# Tuning a nanobody against a putative pterin-4-alpha-carbinolamine dehydratase

The target is a putative pterin-4-alpha-carbinolamine dehydratase from unclassified Actinomycetota: MATPLTPAQRAEFLAAHPAWSPAGEALERTIEFGDFAEAMAFVNRVALTAQALDHHPDIDIRGRRVTLGLITHSVGGLSAHDRTLAEAIDGFLAGKDPSVQAPP

The starting nanobody, numbered sequentially along its chain: QVQLVESGGSLVQPGGSLRLSCAASGRTSSINFMGWFRQAPGKEREFVAAIISDDGRINYADSAKGRFTLSRDNTKNTVYLQMNSLKPDDTAVYYCAALVISGGSRYSDVDFYWGQGTQVTVSS

Co-folded model of the target and the binder:
Amino acid sequence: MATPLTPAQRAEFLAAHPAWSPAGEALERTIEFGDFAEAMAFVNRVALTAQALDHHPDIDIRGRRVTLGLITHSVGGLSAHDRTLAEAIDGFLAGKDPSVQAPP
Amino acid sequence: QVQLVESGGSLVQPGGSLRLSCAASGRTSSINFMGWFRQAPGKEREFVAAIISDDGRINYADSAKGRFTLSRDNTKNTVYLQMNSLKPDDTAVYYCAALVISGGSRYSDVDFYWGQGTQVTVSS
């Protein structure tokens, strides 16, 4: 069973990972890729990770814009599983140009 | 900084068994999970099984449940995939994979590492 992050752990995580925004009890991050192929390559890497961890984000794909939502529903908030997934995602993006804020 | 070496792929008949091995070397203390994916001709790479390093939990794809067993040696640097009741649909290149997440105050080494792949062919 997942253990929820304490408020201090949640705050520490957000301070260390400014690309993630609170969305109620969840975290969200939106990434704009240079094209659809890049967006899908990223989503597929996230999907491989989620399957191996048995912990899956909400994924919204609008062309080359991808929004990820992280929450552990069984605890009504964030758990260490969400932190691990967010850390992996941030790491995947750190090796690429994070100025994926391409014009809308 | 993690190297993965697979072995054990072979040609087997339907209903047969095969055991795959993957040995990790390098900065293995940072591995978050280690496991197996596979890719059949003309298909996308798909998850098979993985073990989570910190709690030893093992996750299986639906296609693997009941037929495949993942195990880890005492050093936690080698994983084995025992594949039983093999079917032609199991024919694929099997890839060992590891997700590495460095601990520190920042993420200095976060990536998927892949082995070279080992071919499993199930045919009469």

All structures and outcomes here come from computational modelling and scoring, not from laboratory measurement.

## Mutant 1

With isoleucine in place of Arg57 in CDR2 and leucine in place of Ile101 in CDR3, the nanobody is predicted to bind far worse. Originally, Arg57 hydrogen-bonds to the backbone of target Leu53, and Ile101 rests against target Ala88. An isoleucine side chain cannot make that bond, but the mutant has no reliable docked structure, and either replacement could be responsible. The starting design remains the current lead.

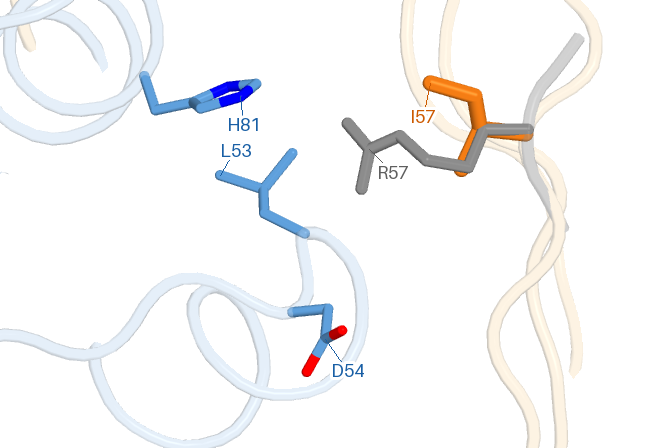
Isoleucine (orange) in place of Arg57 (gray), overlaid on the earlier pose, with target Leu53, Asp54 and His81 in blue. Throughout, dashed lines are the polar contacts of just the one model drawn; only those that persist from model to model count as bonds in the text.

## Mutant 2

Tyrosine in place of Ile101 and histidine in place of Tyr107, both in CDR3, leave the score essentially unchanged. Position 101 gives up its contact with target Ala88, while position 107 has no stable partner before or after. That particular contact therefore seems dispensable. Neither replacement is kept.

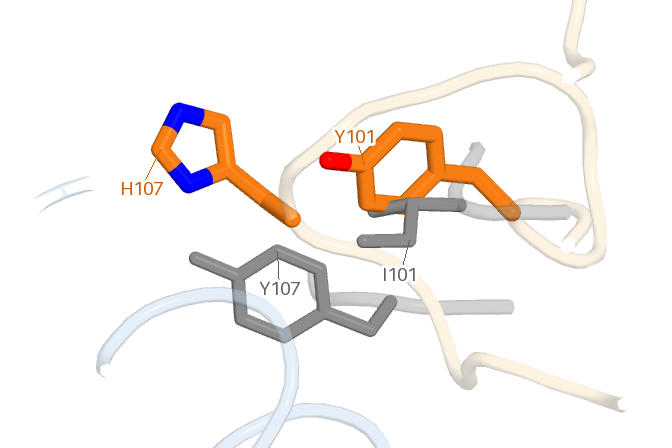
Tyrosine in place of Ile101 and histidine in place of Tyr107, with the old binder overlaid on the new pose and no target residue near enough to draw.

## Mutant 3

Proline in place of Arg106 in CDR3 makes little difference to predicted binding and is not adopted. The arginine only grazes target Ala16, and the proline grazes target Ala16 and Pro18. Such marginal contact probably explains why losing a charge and restricting the backbone is tolerated here.

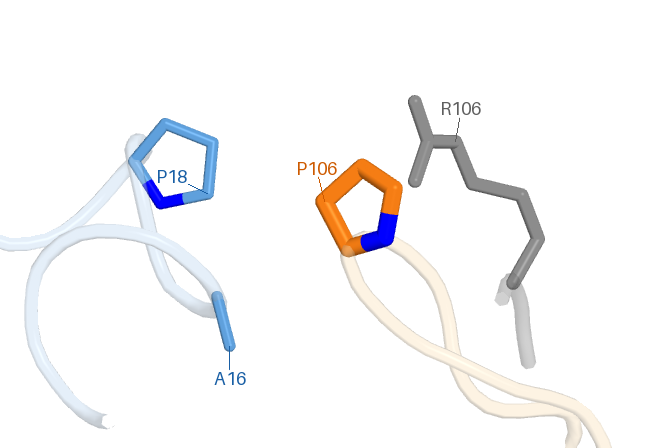
Proline in place of Arg106 near target Ala16 and Pro18, with the old binder overlaid on the new pose.

## Mutant 4

With valine in place of Asn32 in CDR1 and lysine in place of Tyr107 in CDR3, the modelled interface improves. Position 32 still just brushes target Leu53 and Thr84, and position 107 still lacks a steady partner, so their own contacts do not explain the gain. Binder Ile101 now also packs against target Glu87, which may reflect a small loop adjustment. This mutant becomes the current lead.

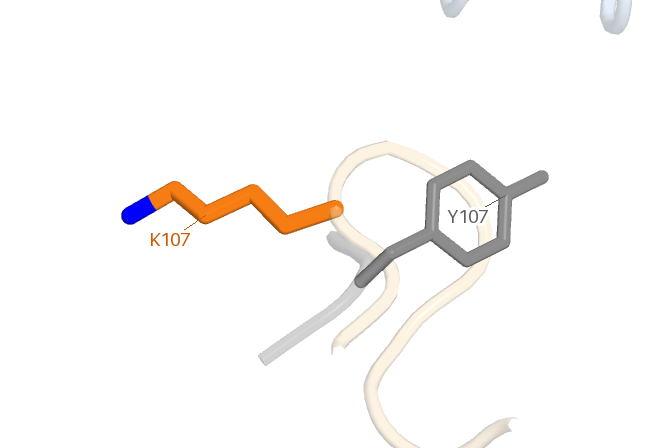
Lysine in place of Tyr107, with the old binder overlaid on the new pose and no target residue near enough to draw.

## Mutant 5

Lysine in place of Arg57 and histidine in place of Asn59, both in CDR2, are predicted to impair binding severely. In the current lead, Arg57 and Asn59 hydrogen-bond to the backbone of target Leu53 and Ala52, respectively, and Asn59 also lies against target Asp54. The mutant cannot be placed with confidence and is dropped. Hydrogen bonds depend on reach and direction, so even polar substitutes may fail to reproduce them.

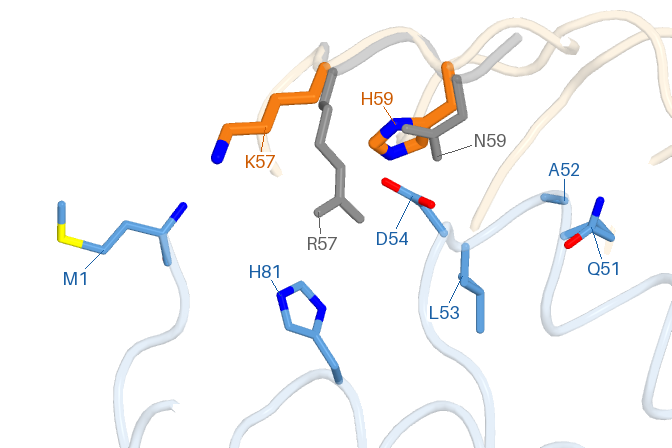
Histidine in place of Asn59 and lysine in place of Arg57, near target Gln51, Ala52, Leu53 and Asp54.

## Mutant 6

Threonine in place of Val110 in CDR3 is superior by the score and joins the current lead. Valine packs against target Ala88, Gly91 and Phe92; threonine keeps the Ala88 and Gly91 contacts and adds a backbone hydrogen bond with target Lys96. Nearby, binder Ser108 gains its own backbone hydrogen bond with that lysine, and binder Asp111 forms a salt bridge with target Arg45.

This replacement comes alone, so the gain belongs to it. Threonine has valine's branched shape with a hydroxyl instead of one methyl, which plausibly suits a spot where a target helix gives way to a charged loop.

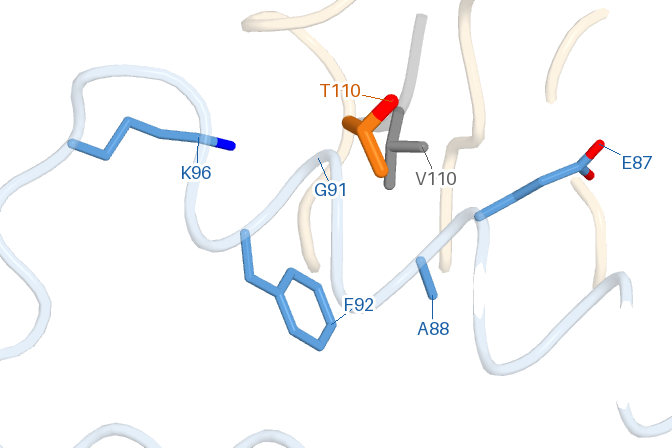
Threonine in place of Val110, with target Glu87, Ala88, Gly91, Phe92 and Lys96.

## Mutant 7

When CDR3 takes tyrosine in place of Leu99 and leucine in place of Lys107, the modelled interface deteriorates sharply. In the current lead, Leu99 sits against target Ala88 and Phe92, and Lys107 now lies against target Asp90. Tyrosine might crowd the nonpolar patch, and leucine removes a positive charge beside an acidic residue. With no dependable model of the mutant complex, both explanations are conjecture. The pair is discarded.

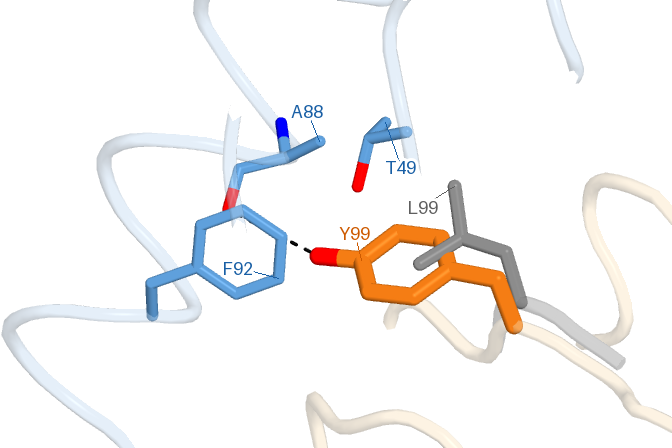
Tyrosine in place of Leu99, with target Thr49, Ala88 and Phe92.

## Mutant 8

A mutant with threonine in place of Ser108 and aspartate in place of Thr110 is level with the current lead by the score and is not retained. Both CDR3 positions keep their backbone hydrogen bonds with target Lys96. Asp110 still touches target Gly91 but leaves Ala88, and binder Tyr95 loses contact with target Pro104. The preserved bonds may matter more than the lost packing.

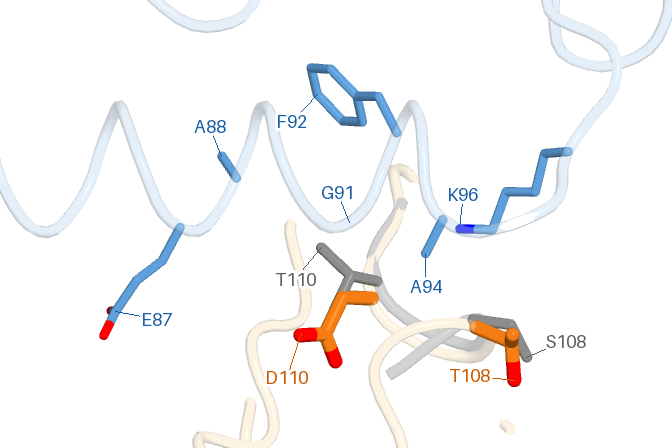
Aspartate in place of Thr110 and threonine in place of Ser108, near target Ala88, Gly91 and Lys96.

## Mutant 9

Isoleucine in place of Thr110 and tyrosine in place of Phe112, both in CDR3, are predicted to impair binding and are set aside. Ile110 still covers target Ala88 and Gly91, but neither it nor binder Ser108 bonds to target Lys96. Phe112 packs against target Arg45, Leu48, Thr49 and Phe92, whereas Tyr112 keeps the Phe92 packing and hydrogen-bonds to Thr49. Binder Trp114 also picks up target Ala102. The new contacts apparently do not repay the losses.

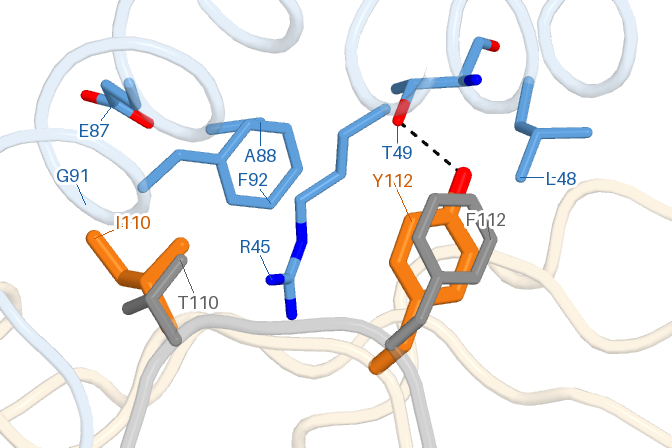
Tyrosine in place of Phe112 and isoleucine in place of Thr110, near target Leu48, Thr49, Ala88, Gly91 and Phe92.

## Mutant 10

With isoleucine in place of Leu99 and proline in place of Asp111, this CDR3 mutant is far inferior by the score, and the current lead stands. Leu99 normally contacts target Ala88 and Phe92, while Asp111 forms salt bridges with target Arg45 and Lys96. Proline cannot pair with those charges, and isoleucine branches closer to the backbone than leucine. Either could hurt, but the mutant's placement is too uncertain to tell.

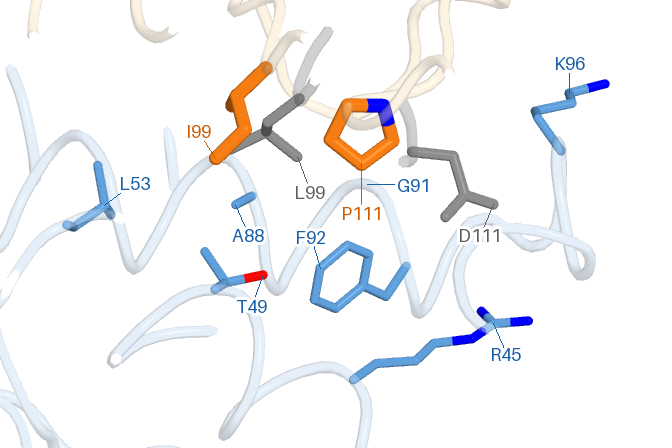
Proline in place of Asp111 and isoleucine in place of Leu99, near target Arg45, Ala88, Phe92 and Lys96.

## Mutant 11

Threonine in place of Ala50 in CDR2 and aspartate in place of Lys107 in CDR3 give a nanobody predicted to bind worse. Thr50 stays against target Ala52 and adds a hydrogen bond to its backbone, but binder Ile52 loses target Leu53, and binder Tyr95 loses target Pro104. Asp107 leaves target Asp90 and only skims Gly91, Ala94 and Lys96. Crowding at position 50 and charge repulsion at 107 are both plausible causes. Neither replacement goes forward.

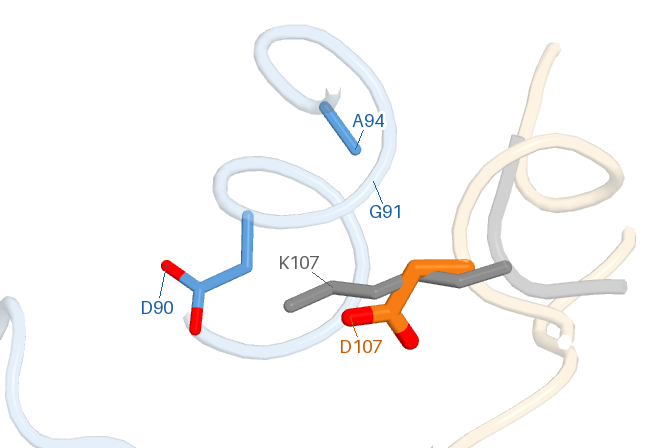
Aspartate in place of Lys107, with target Asp90, Gly91 and Ala94.

## Mutant 12

Serine in place of the binder's Asp54 in CDR2 and leucine in place of Phe112 in CDR3 are predicted to improve binding greatly, and both enter the current lead. Position 54 has no lasting target contact in either form. Where Phe112 packs against target Arg45, Leu48, Thr49 and Phe92, leucine touches them only lightly.

These contacts do not explain so large a gain. The smaller side chain might let the surfaces settle together, or removing a negative charge might help indirectly; neither replacement is tested alone.

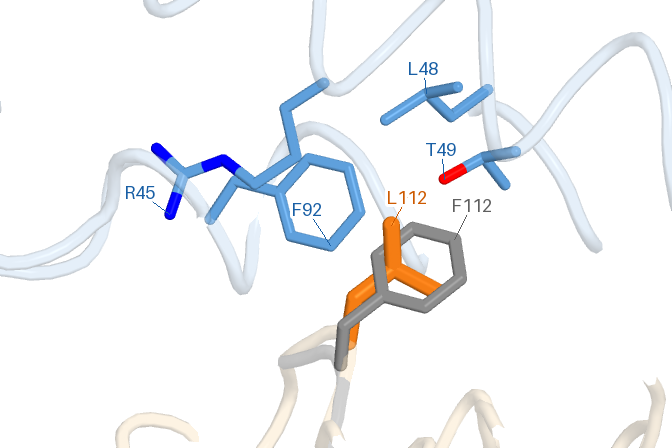
Leucine in place of Phe112, with target Arg45, Leu48, Thr49 and Phe92.

## Mutant 13

With arginine in place of Lys107 and tyrosine in place of Asp111 in CDR3, the modelled interface deteriorates, so the current lead is retained. Position 107 moves from target Asp90 to Ala94. Position 111 trades its salt bridges with target Arg45 and Lys96 for glancing contact with Phe92, Val100 and Gln101. Lost charge pairing is a likely cause, consistent with mutant 10, although the arginine may contribute.

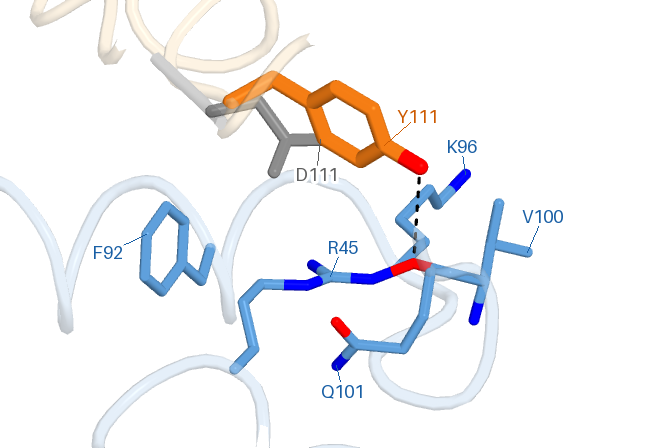
Tyrosine in place of Asp111, with target Arg45, Phe92, Lys96, Val100 and Gln101.

## Mutant 14

The combination of threonine in place of Val32 in CDR1 and tyrosine in place of Ile52 in CDR2 is inferior by the score and is not kept. Position 32 still grazes target Leu53 and Thr84, and position 52 still packs against that leucine. Binder Phe37 and Leu99 even gain contact with target Ala52 and Leu53, respectively, and binder Asn59 gains a hydrogen bond to the backbone of target Gln51. The contacts leave the decline unexplained.

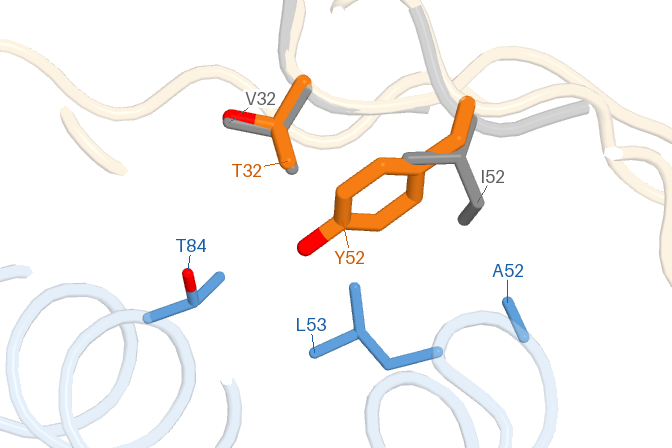
Tyrosine in place of Ile52 and threonine in place of Val32, with target Ala52, Leu53 and Thr84.

## Mutant 15

Tryptophan in place of Ala50 in CDR2 is predicted to impair binding drastically and is rejected. The alanine sits directly against target Ala52. With tryptophan, the nanobody docks differently, and the large ring meets target Thr49, Leu53, Thr84 and Ala88 instead. The original arrangement probably has little spare room here, which would also fit the threonine in mutant 11.

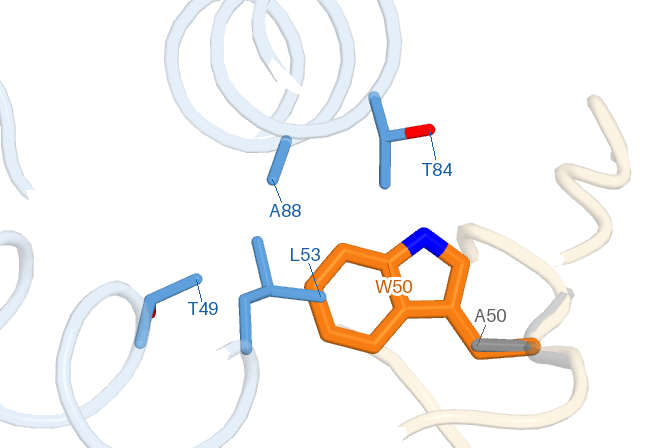
Tryptophan in place of Ala50 near target Thr49, Leu53, Thr84 and Ala88, with the old binder overlaid on the new pose.

## Mutant 16

Carrying isoleucine in place of Leu99 and leucine in place of Ser108 in CDR3, this mutant is predicted to bind much worse and is dropped. In the current lead, Leu99 nestles against target Thr49, Ala88 and Phe92, and Ser108 makes a backbone hydrogen bond with target Lys96. No trustworthy complex emerges, as in mutants 7 and 10. That pattern suggests leucine's shape matters at position 99, though each case includes a second replacement.

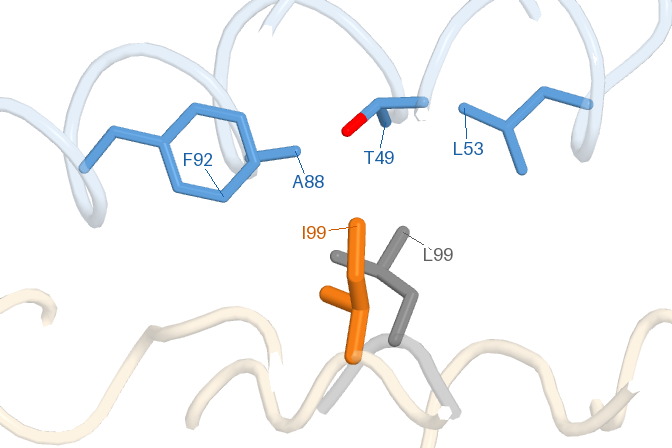
Isoleucine in place of Leu99, with target Thr49, Leu53, Ala88 and Phe92.

## The final design and what the target favors

Mutant 12 is the best design overall, with a confidently modelled interface and far better predicted binding than the start. It carries valine in place of Asn32, serine in place of Asp54, lysine in place of Tyr107, threonine in place of Val110 and leucine in place of Phe112.

Its sequence: QVQLVESGGSLVQPGGSLRLSCAASGRTSSIVFMGWFRQAPGKEREFVAAIISSDGRINYADSAKGRFTLSRDNTKNTVYLQMNSLKPDDTAVYYCAALVISGGSRKSDTDLYWGQGTQVTVSS

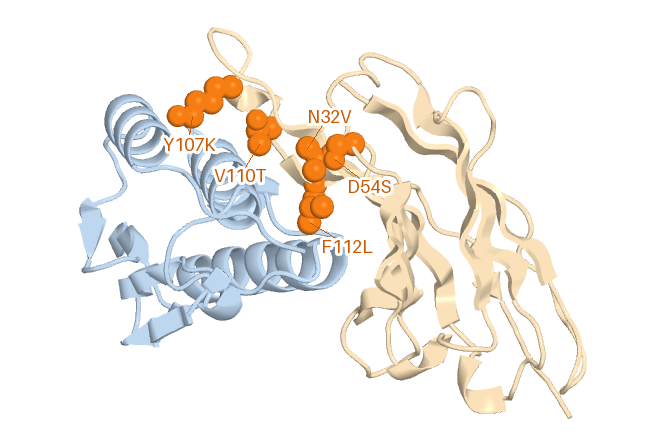
The final complex, with the target pale blue, the binder pale orange and side chains that differ from the start as orange spheres.

The predictions favor a close nonpolar fit over two helical stretches of the target. Binder Phe33, Phe37, Phe47, Ala50, Ile52 and Trp114 cover the face bearing target Leu48, Ala52 and Leu53, with a small residue preferred at position 50. Binder Leu99 spans target Thr49, Ala88 and Phe92, and Ile101 extends the packing. Binder Asn59 adds a hydrogen bond to the backbone of target Ala52.

Beside this patch, the models favor a polar CDR3. Threonine at 110 is the best-isolated gain, accompanied by backbone hydrogen bonds with target Lys96. Aspartate at 111 pairs with target Arg45 and Lys96, and lysine at 107 lies beside target Asp90. Leucine at 112 is favored in combination with serine at 54.

The predictions argue most directly against bulk at binder position 50. On the evidence of paired replacements, they also discourage replacing Leu99, removing the charge of Asp111, or disturbing Arg57 and Asn59. Extra contacts alone do not ensure better predicted binding, especially when existing packing or the links to target Lys96 are lost.